# A nanobody against an acidic helix of a DUF3375 family protein

A lone phenylalanine lies at the end of a row of aspartates and glutamates on a helix of the target, a bacterial DUF3375 family protein. This stretch and a neighbouring, partly hydrophobic patch form the site approached by a 122-residue nanobody. All structures and changes in binding described here are computed, and none is measured.

Target sequence: MALDYTTLDILRQNHPAWRLLRAQHAPLVASFLHRVFIVPNVRILSQADLVEALEDELFALRQQQGADLFPGTAQNYLNDWADNEKGWLRKFYPEGTDEPHFDLTAATEKALSWLEGLTE

Starting nanobody: QVQLQESGGGLVQPGGSLRLSCSASGSLSDFLRVGWYRQALGKQRELVANIGSGGYTRYIDSVKGRFTISRDNAKNMVYLQMNSLKPEDTAVYFCNARRYGGRRGSLFEDYWGQGTQVTVSS

Folding the sequences together gives this model.
Amino acid sequence: MALDYTTLDILRQNHPAWRLLRAQHAPLVASFLHRVFIVPNVRILSQADLVEALEDELFALRQQQGADLFPGTAQNYLNDWADNEKGWLRKFYPEGTDEPHFDLTAATEKALSWLEGLTE
Amino acid sequence: QVQLQESGGGLVQPGGSLRLSCSASGSLSDFLRVGWYRQALGKQRELVANIGSGGYTRYIDSVKGRFTISRDNAKNMVYLQMNSLKPEDTAVYFCNARRYGGRRGSLFEDYWGQGTQVTVSS
Repeated sequence: MALDYTTLDILRQNHPAWRLLRAQHAPLVASFLHRVFIVPNVRILSQADLVEALEDELFALRQQQGADLFPGTAQNYLNDWADNEKGWLRKFYPEGTDEPHFDLTAATEKALSWLEGLTE
Repeated sequence: QVQLQESGGGLVQPGGSLRLSCSASGSLSDFLRVGWYRQALGKQRELVANIGSGGYTRYIDSVKGRFTISRDNAKNMVYLQMNSLKPEDTAVYFCNARRYGGRRGSLFEDYWGQGTQVTVSS
């Protein structure tokens, strides 16, 4: 793969990792997903666990940054991040359960790895 | 390692009140959520209420409006004020503290107290 102008312009427009890094809520998405997947080295999380953790994160941020900053619910954000247009999470149903589970997409793993590199 | 100790349980008449306390042997500031579970005889342990480090509270429907959870991080204490108690609230109440797990493959790490009996009976 060459890093020429045309290739990078296509990536900027279409690649989920680039879209994550430029997203309005990138600091929330990146910090939260790193905290719950990367730090504990967890590949898959249930919707219930993710909702619990994200509810606490959103509540704390709203107290610090203003009540209107994040108007959606934790569930709304998780579904949005797993939407095909975002592609930051993959939502699926493991065999033997009706509860949705999530894992990181490869694009998100790359973006988080790159961000970690910036903090070194 | 955190040790949790409950107190404040006892026997009370329907409509009465009790305040449960949970003392932690270490800082609660590292915990995502702290709260209370209960287990009635012959039943599974169930969540009653919890409160996050930022103050977000969660209650099961059967206690909403009657129970209030709070935490005092300076004293490493968690409280459950239980009002308008019903016989259905009879159970052993357990303090729980949940933090992000430091061990591989686990998001959460849970710590439990020994429990305190609450009995609502005429």

Numbering is sequential along each chain and follows no antibody scheme. Initially, the binder's Arg33, Arg58 and Arg98 form salt bridges within the target's Glu52, Glu55 and Asp56 cluster, while its CDR3 loop extends toward the target's Val36, Pro40 and Leu45. Each candidate carries substitutions in the binder and is compared with its parent, the best design so far.

## 1. G105L

G105L is predicted to be very harmful. In the parent, CDR3 Gly105 makes a main-chain hydrogen bond with the target's Pro40, whereas the leucine candidate cannot be placed reliably. Glycine may permit a close approach or a backbone conformation that a side chain obstructs.

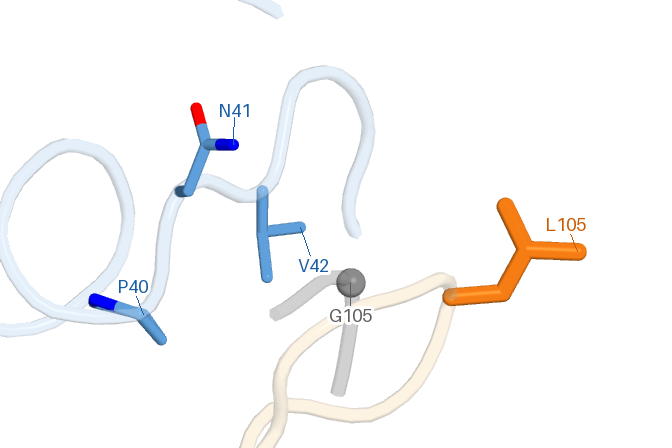
G105L, overlaid on the parent's pose near the target's Pro40, Asn41 and Val42, with the old side chain gray, the new one orange and target residues blue. Here and below, any dashes link polar atoms that lie close in one sampled model; the discussion ignores those that don't recur across predictions.

## 2. Y100F

Y100F underperforms in silico. CDR3 Tyr100 rests against the target's Arg35 and Ala53, and removing its hydroxyl leaves the binding mode uncertain. Phenylalanine could in principle pack similarly, so the parent's contacts do not explain the loss.

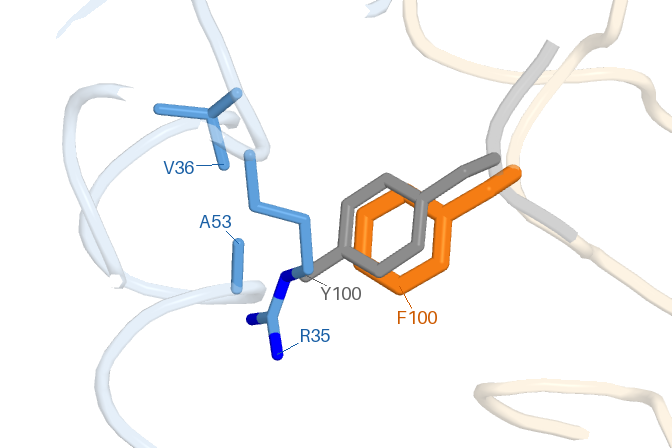
Y100F beside the target's Arg35, Val36 and Ala53.

## 3. G52R

G52R is expected to enhance affinity and becomes the parent. The CDR2 glycine has no persistent contact, but arginine reaches the target's Glu55 in a salt bridge and hydrogen-bonds to the backbone of its Glu52. A long, positive donor plausibly suits this acidic surface. The binder's Tyr100 also gains a hydrogen bond to the target's Asp56, although it leaves Arg35, and the binder's Tyr56 stops packing against Glu55.

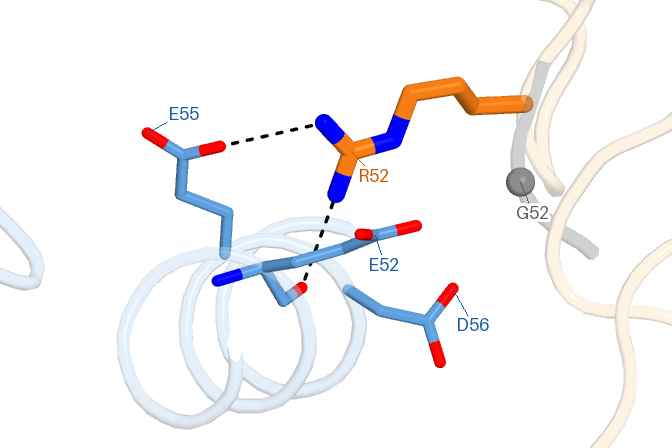
G52R with the target's Glu52, Glu55 and Asp56.

## 4. L32N

L32N outperforms the parent in silico by a wide margin and is carried forward. CDR1 Leu32 merely lies against the target's Glu52, while asparagine hydrogen-bonds to both Glu52 and Asp56. The binder's Arg52 adds a salt bridge to Asp56. The gain probably comes from giving these carboxylates a polar partner in place of a hydrocarbon.

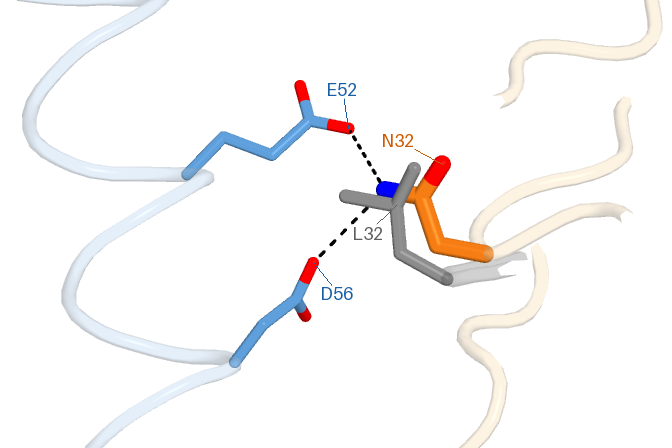
L32N with the target's Glu52 and Asp56.

## 5. R52F + G105D

R52F + G105D is expected to reduce affinity sharply. The binder's Phe52 packs against the target's Asp56 and Phe59 but cannot replace arginine's salt bridges and hydrogen bond. Asp105 finds no stable partner where glycine grazed the target's Pro40 to Val42. The nanobody shifts, its Tyr56 reaching the target's Gln63 and Gln64 while its Asn32 loses its hydrogen bonds. Either substitution could be responsible.

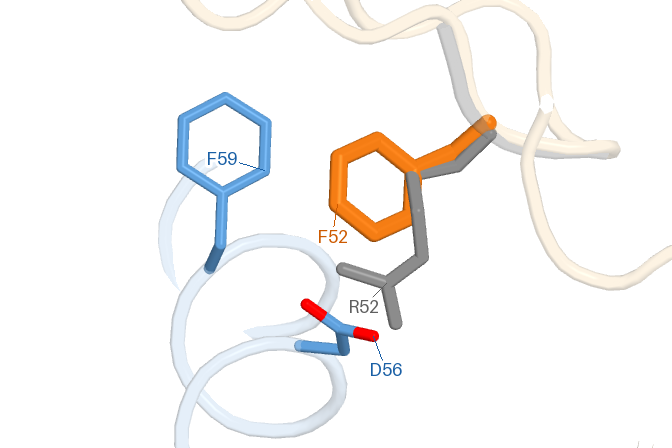
R52F near the target's Asp56 and Phe59, with the parent overlaid on the new pose.

## 6. G102Y

G102Y is predicted to be harmless, though no improvement, and the parent stays. CDR3 Gly102 only brushes the target's Val39 and Pro40, and tyrosine makes no lasting contact, suggesting that the ring is accommodated outside the interface.

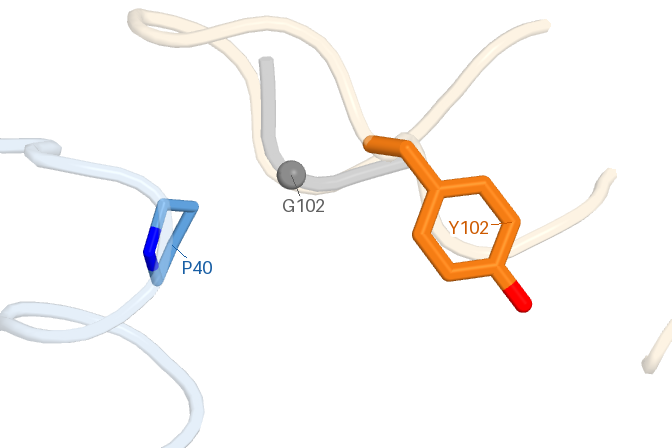
G102Y near the target's Pro40.

## 7. R52G + Y56N

R52G + Y56N underperforms badly in silico. Reverting to glycine removes Arg52's interactions with the acidic helix. The binder's Asn56 retains tyrosine's contact with the target's Phe59 and adds a hydrogen bond to Asp56. The binder's Arg33 switches its salt bridge from Glu52 to Asp56, and its Arg58 picks up Glu52. Losing Arg52 is the likelier cause, but the pair does not isolate it.

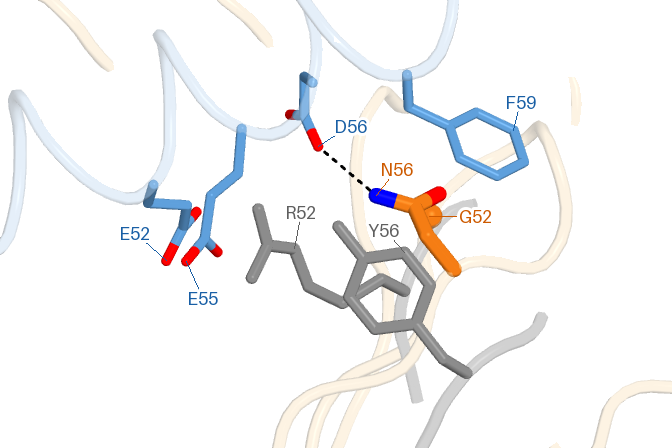
R52G + Y56N with the target's Glu52, Glu55, Asp56 and Phe59.

## 8. N32G + R33Q

A large loss of affinity is predicted for N32G + R33Q. In the parent, these CDR1 neighbours both engage the target's Glu52, Asn32 through a hydrogen bond and Arg33 through a salt bridge, and Asn32 also reaches Asp56. The candidate has no dependable pose. Removing a donor and a positive charge together probably weakens the hold on the helix, in unknown proportions.

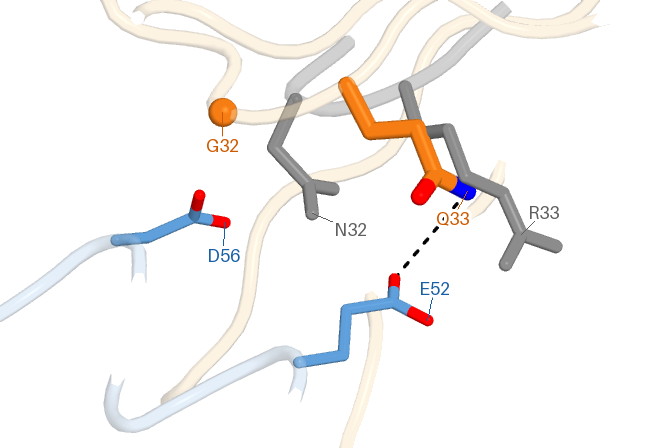
N32G + R33Q with the target's Glu52 and Asp56.

## 9. Y100I

Y100I is predicted to be strongly harmful. Isoleucine preserves packing against the target's Ala53 but cannot make tyrosine's hydrogen bond to Asp56, and the binder's Arg98 loses a salt bridge to Asp49. Taken with Y100F, this suggests that hydrophobic bulk alone is insufficient here.

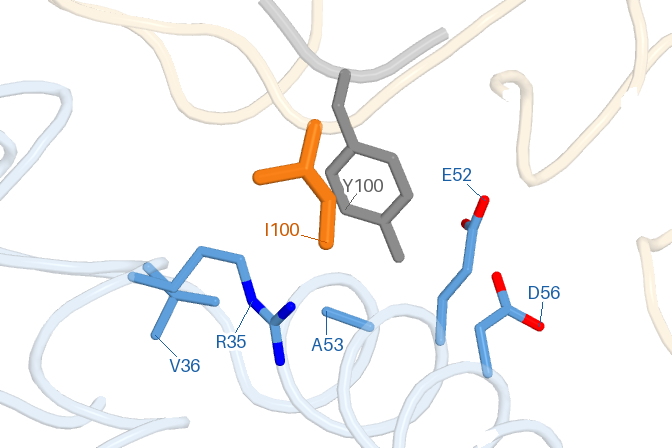
Y100I among the target's Arg35, Val36, Glu52, Ala53 and Asp56.

## 10. G105E

With G105E, affinity is expected to fall steeply. The residue moves from the target's Pro40 loop into marginal contact with Ile44, Leu45 and Asp49, and the binder's Leu107 gains packing and a backbone hydrogen bond with Asp49. Leucine also fares poorly at position 105, so the loss of glycine seems a better explanation than charge alone.

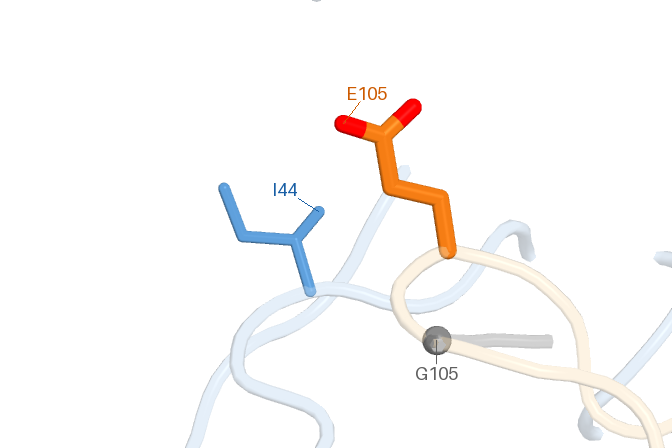
G105E near the target's Ile44, with the parent overlaid on the new pose.

## 11. G54F + S106Y

G54F + S106Y is predicted to be helpful, and both substitutions enter the parent. CDR2 Gly54 scarcely reaches the target's Phe59, whereas phenylalanine packs against it and Asp56. CDR3 Tyr106, like serine, only skims the target's Pro40 and Val42. The contacts point to the new aromatic pairing as the source of the gain, though neither substitution is tested alone.

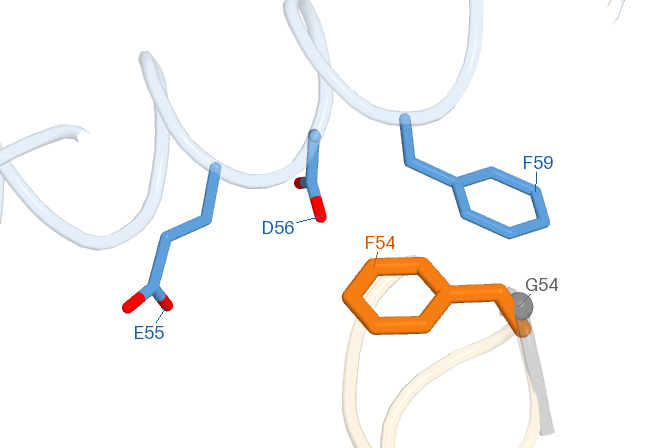
G54F with the target's Glu55, Asp56 and Phe59.

## 12. G102T

G102T performs on a par with the parent in silico and is not retained. Neither glycine nor threonine keeps contact with the target, consistent with a permissive position in CDR3.

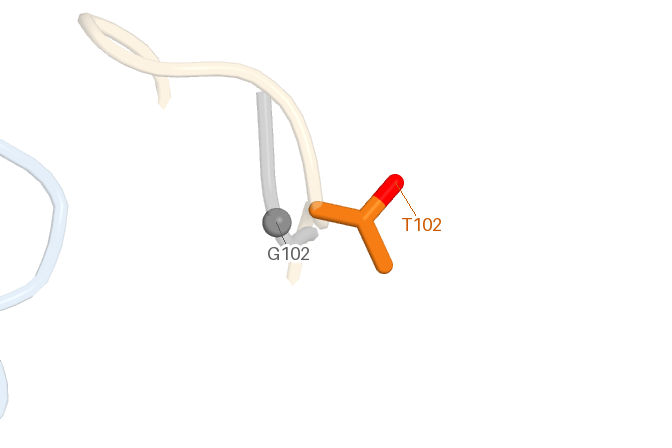
G102T, with no target residue close enough to be drawn.

## 13. N32H + G102T

Predicted affinity is essentially unchanged by N32H + G102T, so the parent stands. The binder's His32 hydrogen-bonds to and packs against the target's Glu52, but lacks asparagine's bond to Asp56. Thr102 again contacts nothing steadily. Since G102T is neutral alone, histidine appears to be an adequate alternative donor.

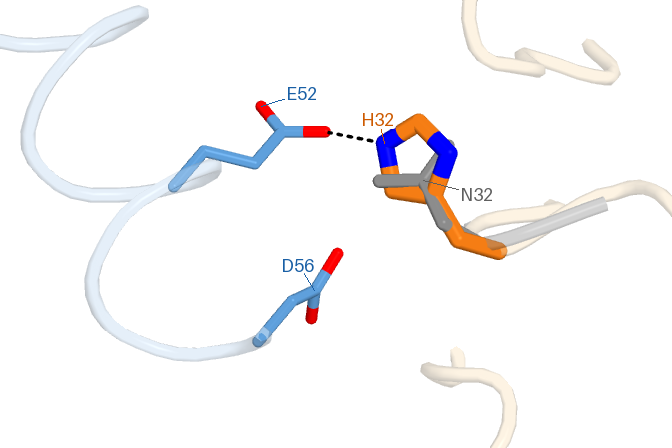
N32H with the target's Glu52 and Asp56.

## 14. R52K + Y100M

R52K + Y100M is expected to reduce affinity. The binder's Lys52 forms salt bridges with the target's Glu52 and Asp56, but lacks arginine's backbone hydrogen bond and its link to Glu55. Met100 packs against the target's Arg35 and Ala53 without tyrosine's bond to Asp56, and the binder's Asn32 loses its hydrogen bonds too. Keeping charge and bulk seems insufficient, although the two effects cannot be separated.

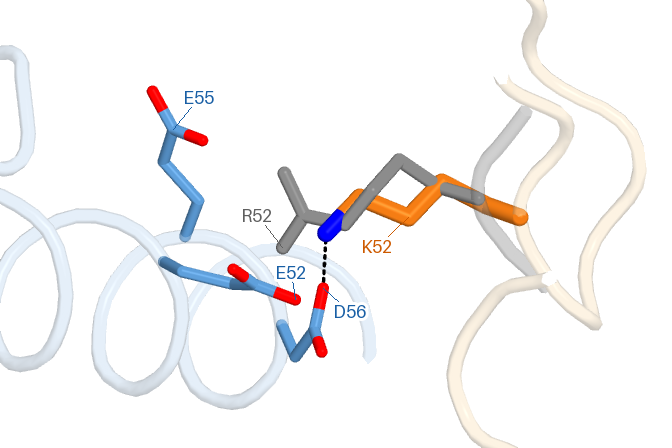
R52K with the target's Glu52, Glu55 and Asp56.

## 15. R52G

R52G underperforms severely in silico. Arginine's own interactions vanish, along with the hydrogen bonds of the binder's Asn32 and the salt bridge from its Arg33 to the target's Glu52. Arg33 turns to Asp56 and CDR2 gains some packing, without making up the loss. Arg52 thus appears to hold neighbouring contacts in register as well as supplying its own.

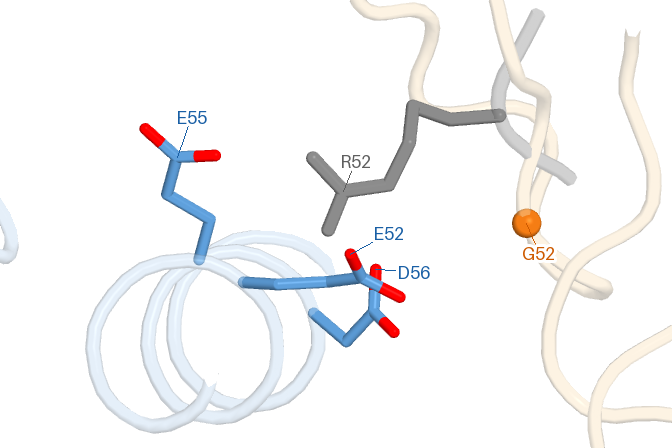
R52G with the target's Glu52, Glu55 and Asp56.

## 16. R98Y

R98Y is predicted to be highly harmful. CDR3 Arg98 pairs with the target's Asp49 and Glu52, and with tyrosine no trustworthy pose emerges. A neutral ring presumably cannot replace a positive charge between these carboxylates.

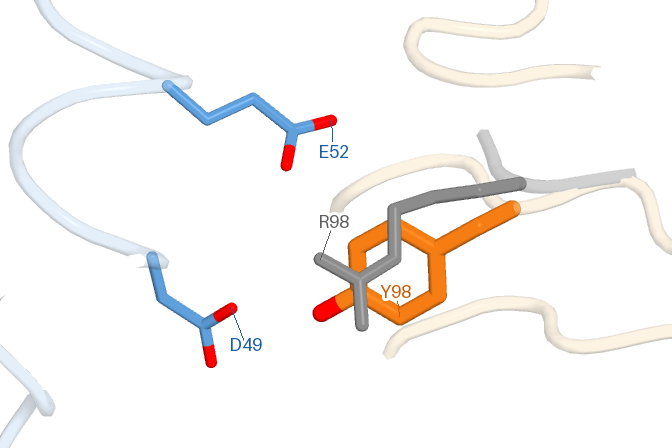
R98Y, overlaid on the parent's pose near the target's Asp49 and Glu52.

## What the target asks of a binder

The best design overall is candidate 11, carrying L32N + G52R + G54F + S106Y. It greatly outperforms the starting nanobody in silico, and its interface is predicted with confidence.

Final sequence: QVQLQESGGGLVQPGGSLRLSCSASGSLSDFNRVGWYRQALGKQRELVANIRSFGYTRYIDSVKGRFTISRDNAKNMVYLQMNSLKPEDTAVYFCNARRYGGRRGYLFEDYWGQGTQVTVSS

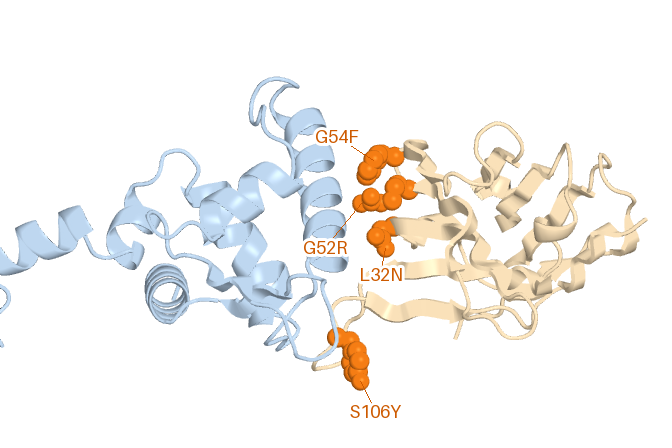
The final complex, with the target pale blue, the binder pale orange and the side chains that differ from the start as orange spheres.

The predictions favor positive charges and hydrogen-bond donors along the target's Asp49, Glu52, Glu55 and Asp56. On the binder, this means arginine at 52 and 98, asparagine or histidine at 32, and tyrosine at 100. Its Arg33 and Arg58 add salt bridges, although neither is tested individually.

Hydrophobic side chains appear best placed at the margins, with the binder's Phe54 against the target's Phe59 and its Leu107 against Val36 and Leu45. The former is supported only by a paired substitution and the latter only by modelled contacts. Glycine is favored at binder position 105, where the backbone meets the target's Pro40, while position 102 tolerates the changes tried without benefit. The predictions argue against adding a side chain at 105, removing the charge at 52 or 98, or replacing Tyr100 with a purely hydrophobic residue.